Interviewer: The target is the RGS domain of rat Regulator of G-protein signaling 7: GMDEALKDPVGREQFLKFLESEFSSENLRFWLAVEDLKKRPIREVPSRVQEIWQEFLAPGAPSAINLDSKSYDKTTQNVKEPGRYTFEDAQEHIYKLMKSDSYPRFIRSSAYQELL

The starting design is an 86-residue minibinder: GMSRKEKKKQLKKDKDLFSEYQDTIASHKRQLKLLQDDYDDAKGKSKEGAAVIFQLIKNLKKKIEYAKMMRDKYKQEVKDLEAELN

Here is the predicted structure of the unmutated complex.
Amino acid sequence: GMDEALKDPVGREQFLKFLESEFSSENLRFWLAVEDLKKRPIREVPSRVQEIWQEFLAPGAPSAINLDSKSYDKTTQNVKEPGRYTFEDAQEHIYKLMKSDSYPRFIRSSAYQELL
Amino acid sequence: GMSRKEKKKQLKKDKDLFSEYQDTIASHKRQLKLLQDDYDDAKGKSKEGAAVIFQLIKNLKKKIEYAKMMRDKYKQEVKDLEAELN
Repeated sequence: GMDEALKDPVGREQFLKFLESEFSSENLRFWLAVEDLKKRPIREVPSRVQEIWQEFLAPGAPSAINLDSKSYDKTTQNVKEPGRYTFEDAQEHIYKLMKSDSYPRFIRSSAYQELL
Repeated sequence: GMSRKEKKKQLKKDKDLFSEYQDTIASHKRQLKLLQDDYDDAKGKSKEGAAVIFQLIKNLKKKIEYAKMMRDKYKQEVKDLEAELN
């Protein structure tokens, strides 16, 4: 399933390329950025949180993700006291969006079928 | 140019890509309806919230227009290859 694909570097790259072909890679890029944040040294966390916020969530973000207002409001509060889990609710929402829509379309795509 | 065998391979790829962009358009239109409903809910409650949703709607409409352009491109390539193979 999607969990296995996201753990596998080859699977991640192929899913990313599928989304790039639709100009719709922002959700996966956000998801991966948050996974990377969880692994960074603690001193890097505040600056990385700010980078993620500006790229994906801030008003006018160049790669704005489709986030519900409840998750957006919570994330706006969390960014004021940044931590590894600043984006936890947003990440879960984005995961669910990909699982219900873009991932099923990816596994039906000809690019995916040629990998099997 | 391409051999007859190569043209048949490309024809299958183009037909698949046409179908994939049709699916993408359908998916984006469903998401667009949900965003439009969210915008209607936010309008009158939060000017800032409505503005964020409005920008997401604009972005999705651009993605739909791109997907339509690509679908039409592959539809035309299918037509051209079918004429060459006839």

How does it sit?

Designer: Two helices meet the target. On the first, E20, Y21 and T24 hydrogen-bond to target S110, S21 and E22 respectively, and S27 and Q31 to target D101. On the second, L56 rests against target A64 and N66, while K63 and Y66 lie against target F23. These structures, like every change in binding described here, come from computation rather than measurement.

Interviewer: Call the best design so far the template. What do S27W and L35Y do to it?

Designer: S27 hydrogen-bonds to target D101 and touches R105; L35 touches target N66. Predicted binding is reduced, and the mutant has no reliable pose. One or both rings may be too bulky for these polar sites.

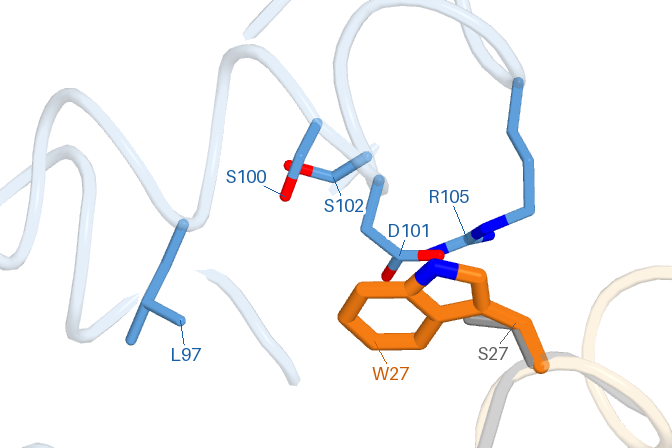
S27W overlaid on the template's pose near target D101 and R105, with the old side chain gray, the new one orange and target residues blue. Each close-up shows one of several predicted models, with close polar atoms joined by dashes; some don't hold up in repeat predictions, and the text doesn't count them.

Interviewer: What about A42I?

Designer: A42 has no lasting target contact. Predicted affinity increases, and this becomes the template. I42 only grazes target S69, but binder D38 gains hydrogen bonds to that serine's side chain and backbone, so the benefit may be indirect.

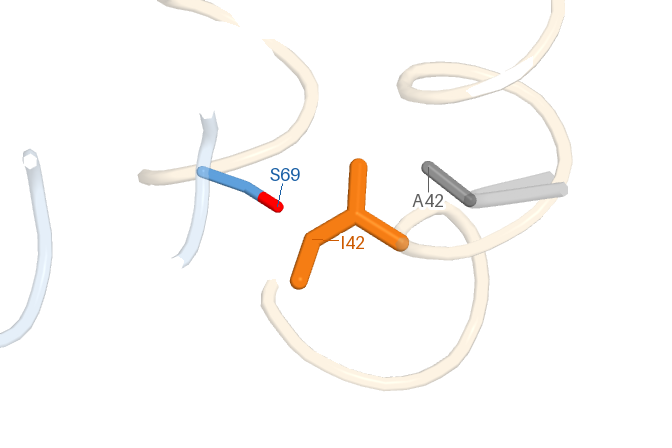
A42I beside target S69.

Interviewer: And Q31Y with I53V?

Designer: Q31 hydrogen-bonds to target N66 and D101, and I53 brushes target L67 and S69. This mutant is expected to be a much weaker binder and cannot be placed reliably. Losing glutamine's bridging amide is a plausible cause, though I53V may contribute.

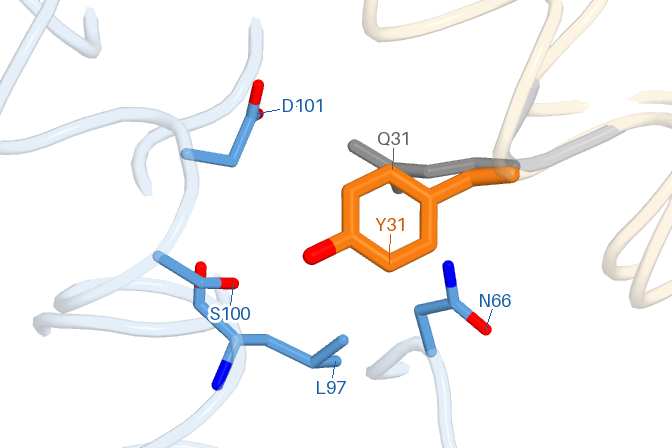
Q31Y overlaid on the template's pose near target N66, L97 and D101.

Interviewer: How does E84A fare?

Designer: E84, near the binder's end, makes no steady target contact. The replacement is predicted to be harmless, but is not kept. Alanine makes no contact either, and binder V52 loses its packing against target P59 at no evident cost.

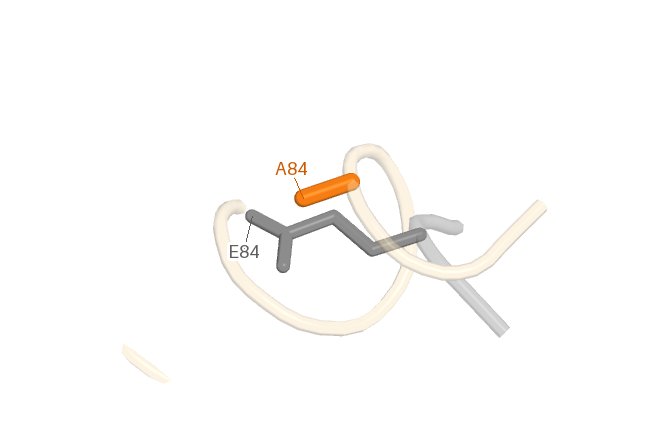
E84A, with no target residue close enough to draw.

Interviewer: Suppose S27W is paired with L56W?

Designer: S27 bonds to target D101, and L56 lies against target A64 and N66. The pair is predicted to weaken binding, and the pose is uncertain. Both mutants with S27W lose ground, suggesting that a small polar residue suits that spot, although neither isolates it.

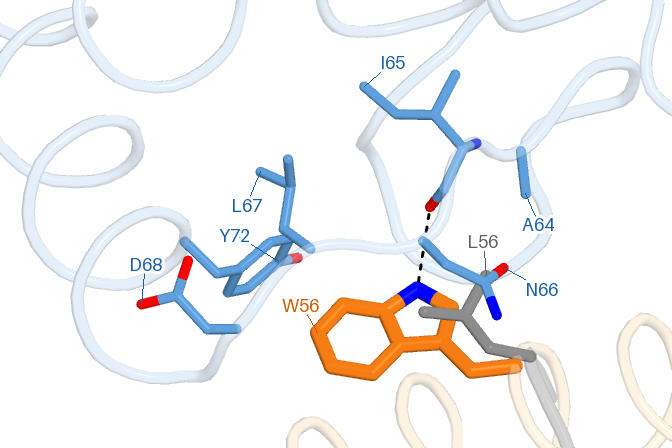
L56W near target A64, N66 and Y72.

Interviewer: What happens with T24H and K63Y?

Designer: T24 hydrogen-bonds to target E22 and R105. K63 touches target S24 and forms a salt bridge with E26. Predicted affinity decreases sharply, with no dependable pose. Histidine may fit poorly in threonine's space, or the lost salt bridge may matter.

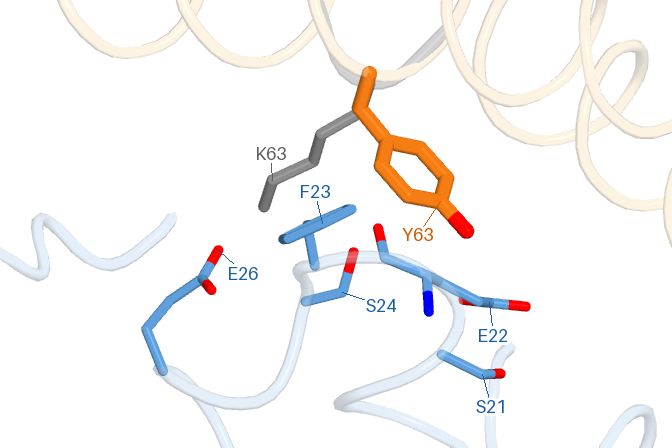
K63Y overlaid on the template's pose near target F23, S24 and E26.

Interviewer: And V52M with L56R?

Designer: V52 sits against target P59 and Y72, and L56 against target A64 and N66. These replacements are predicted to be harmful. No trustworthy pose emerges, so crowding by the longer side chains is only a guess.

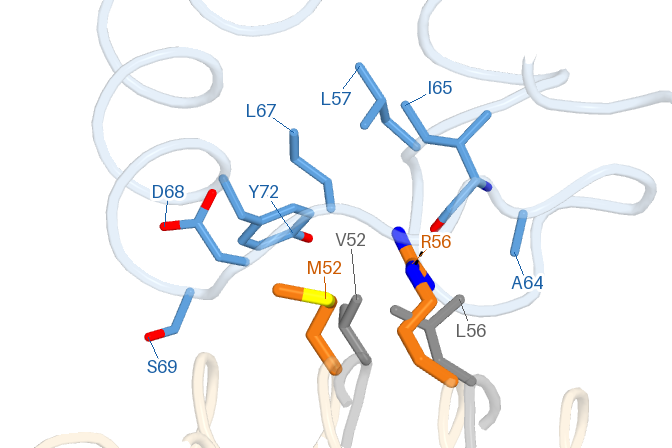
L56R and V52M near target A64, L67 and Y72.

Interviewer: What about V52E and L56F at those positions?

Designer: Valine and leucine start from the same packing contacts. Predicted binding is reduced, and the placement is unclear. A carboxylate may be costly beside the target's proline and tyrosine rings, or phenylalanine may be too broad.

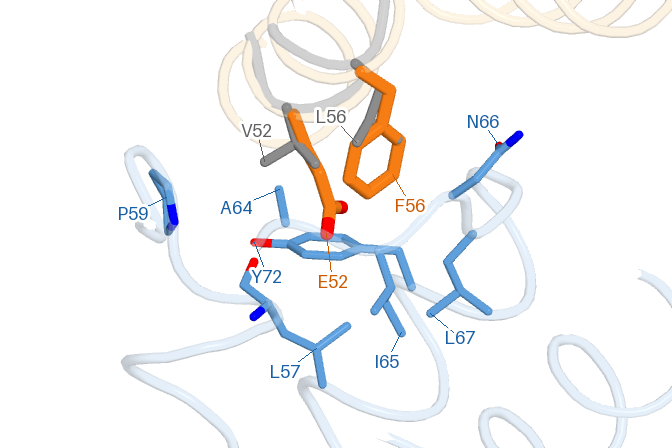
L56F and V52E overlaid on the template's pose near target P59, A64, N66 and Y72.

Interviewer: How does K63Y do alongside I42Y?

Designer: I42 grazes target S69, and K63 pairs with target E26. Predicted binding is essentially unchanged, so the template stays. Y42 meets target S69 and hydrogen-bonds to D73, while Y63 trades the salt bridge for contact with target F23. That casts suspicion on T24H in the earlier pair, unless Y42 is compensating here.

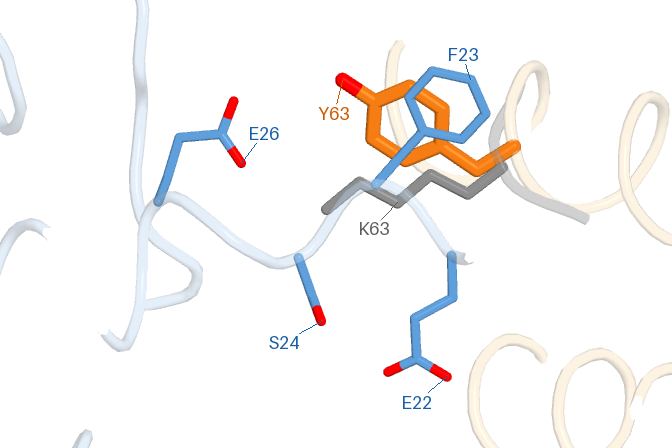
K63Y near target F23, S24 and E26.

Interviewer: What of D38E with L56M?

Designer: D38 holds target S69 by both backbone and side chain, and L56 touches target A64 and N66. Predicted binding is greatly reduced, without a reliable pose. Glutamate keeps the charge, but its extra carbon could spoil the hydrogen-bond geometry. The methionine may share the blame.

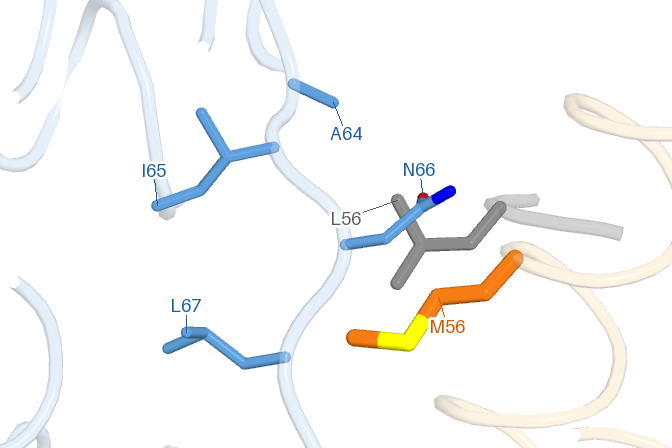
L56M near target A64, I65, N66 and L67.

Interviewer: And T24V with L60Q?

Designer: T24 bonds to target E22 and R105, while L60 has no steady partner. This is expected to be a much stronger binder and becomes the template. V24 gives up the hydrogen bonds but still rests against target E22, and Q60 gains one to target N66. Binder H28 now bonds to target E22's backbone. Binder R30 forms a salt bridge with target D101, despite nearing the positive R105, while binder Q31 lets go of that aspartate. Valine probably preserves threonine's shape while glutamine adds a polar anchor, but their shares cannot be separated.

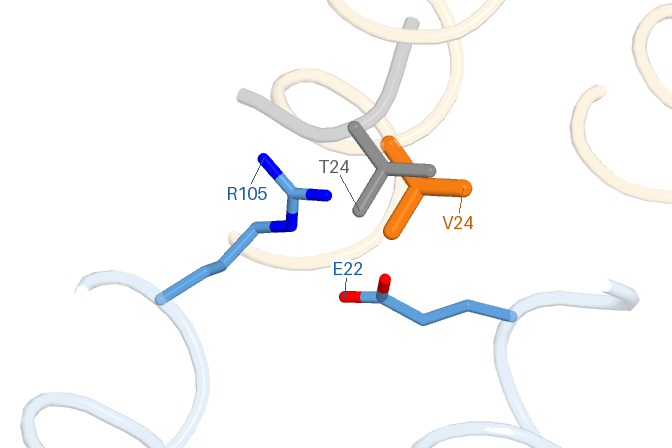
T24V beside target E22 and R105.

Interviewer: What do V52G and Y66M do?

Designer: V52 touches target Y72, and Y66 target F23. The pair is predicted to be harmless, though it is not adopted. G52 loses its contact and M66 keeps the packing, suggesting that neither the valine nor the binder's ring is essential.

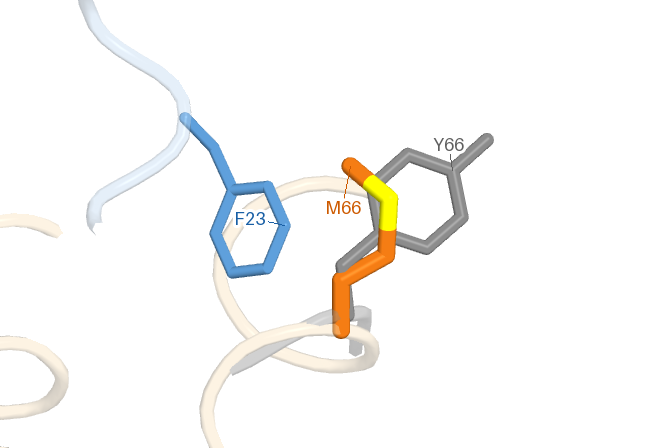
Y66M beside target F23.

Interviewer: And Y66M with L56N?

Designer: Y66 lies against target F23, while L56 now only skims target A64 through L67. Predicted binding is about the same, and the template stands. Both new residues keep those contacts, though binder Q31 loses its bond to target N66. Asparagine may be tolerated because it adds no bulk.

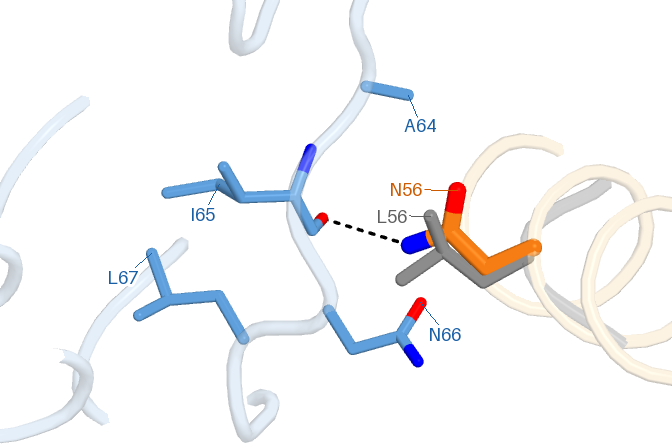
L56N near target A64, I65, N66 and L67.

Interviewer: How about I42H and A67I?

Designer: In this template, I42 rests against target S69, and A67 against target F23. Predicted affinity decreases. Both contacts persist, but binder Y21, D38 and M70 lose contacts with target S21, D68 and F23 respectively. The larger I67 may displace its neighbours, though histidine could also be responsible.

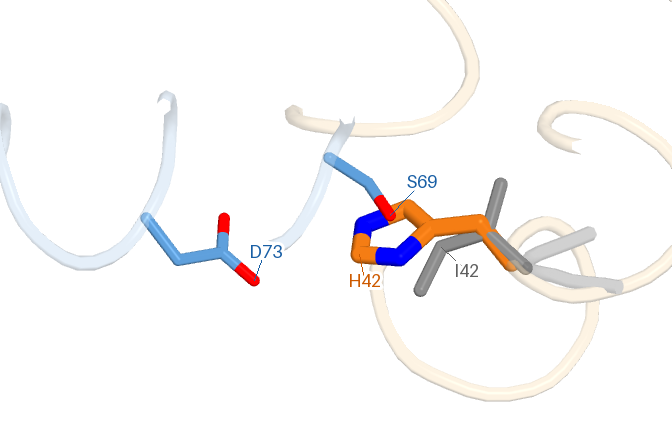
I42H near target S69 and D73.

Interviewer: What happens with G49I and Y66K?

Designer: G49 has no stable contact, and Y66 touches target F23. Predicted binding is improved, making this the template. I49 fits against target S69, Y72 and D73, and K66 still meets F23, although binder L35 leaves target N66. Isoleucine probably fills empty space, and replacing glycine may steady the helix, but lysine could help too.

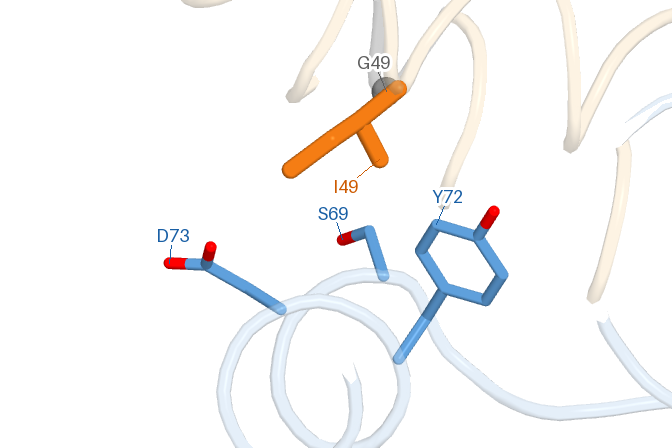
G49I near target S69, Y72 and D73.

Interviewer: And E20W with I49L?

Designer: E20 touches target S109 and hydrogen-bonds to S110, while I49 covers target S69, Y72 and D73. The pair is predicted to be very harmful. The binder adopts a different pose, with W20 against target L67, D68, H93 and L97, and L49 without steady contact. Tryptophan may remove a polar anchor and favor a greasier patch, although leucine's part is unresolved.

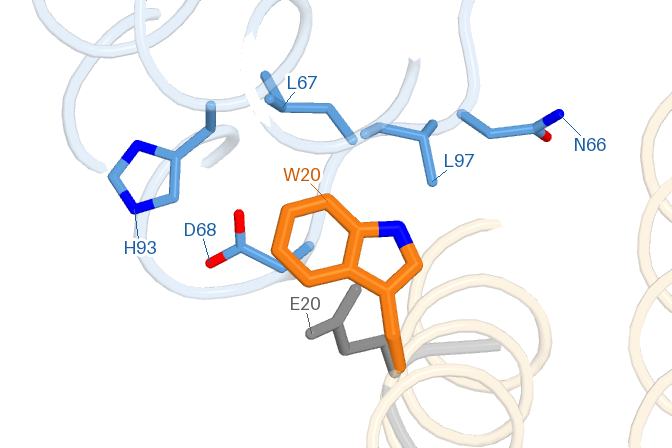
E20W near target L67, D68, H93 and L97, with the old binder overlaid on the new pose.

Interviewer: What does I53F do alone?

Designer: I53 sits against target S69. The replacement is predicted to weaken binding greatly. F53 touches more of the target, reaching L67, D68 and Y72 as well, yet binder D38 loses a hydrogen bond to target S69, and distant E20 loses its hold on target S109 and the backbone of S110. The ring may act as a wedge that shifts the whole binder.

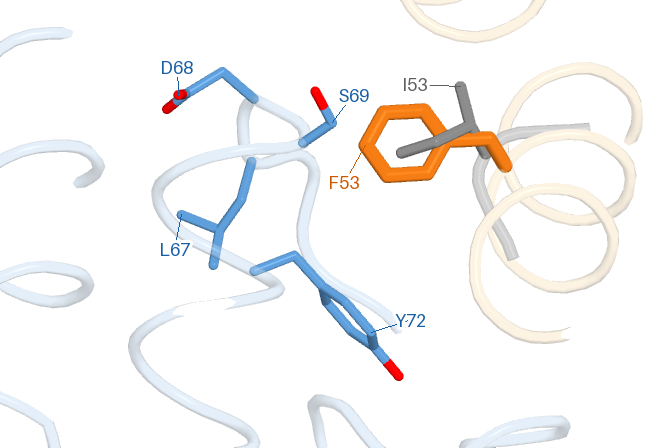
I53F near target L67, D68, S69 and Y72.

Interviewer: Which design comes out best overall?

Designer: The one carrying T24V, A42I, G49I, L60Q and Y66K, which has a confidently modelled interface and is predicted to bind far better than the start: GMSRKEKKKQLKKDKDLFSEYQDVIASHKRQLKLLQDDYDDIKGKSKEIAAVIFQLIKNQKKKIEKAKMMRDKYKQEVKDLEAELN

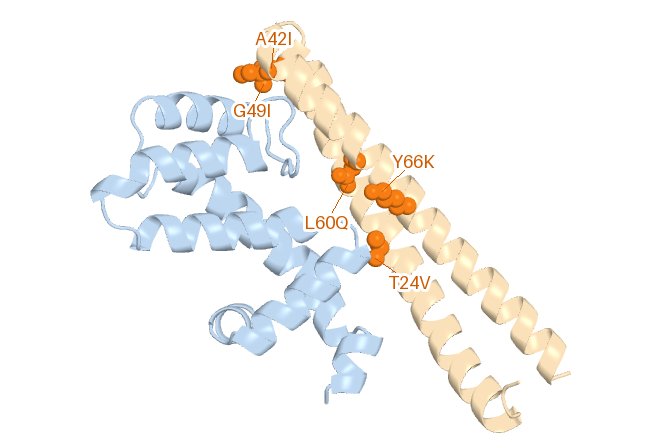
The final complex, with the target pale blue, the binder pale orange and side chains that differ from the start as orange spheres.

Interviewer: So what does this target want from a binder?

Designer: The predictions favor polar anchors along the first helix: E20 for target S110, S27 and R30 for target D101, and the short carboxylate of D38 for target S69. The amides of binder Q31 and Q60 suit target N66.

They also favor compact, branched side chains: valine at binder position 24 against target E22, and isoleucines at 42, 49 and 53 around target S69. Target F23 accepts tyrosine, methionine or lysine from binder position 66.

They argue against phenylalanine at 53 and, less certainly because those replacements come in pairs, against rings at 20, 24, 27 and 31, a longer acid at 38, and longer or bulkier residues at 56. Added packing seems to pay only when the anchors elsewhere stay in place.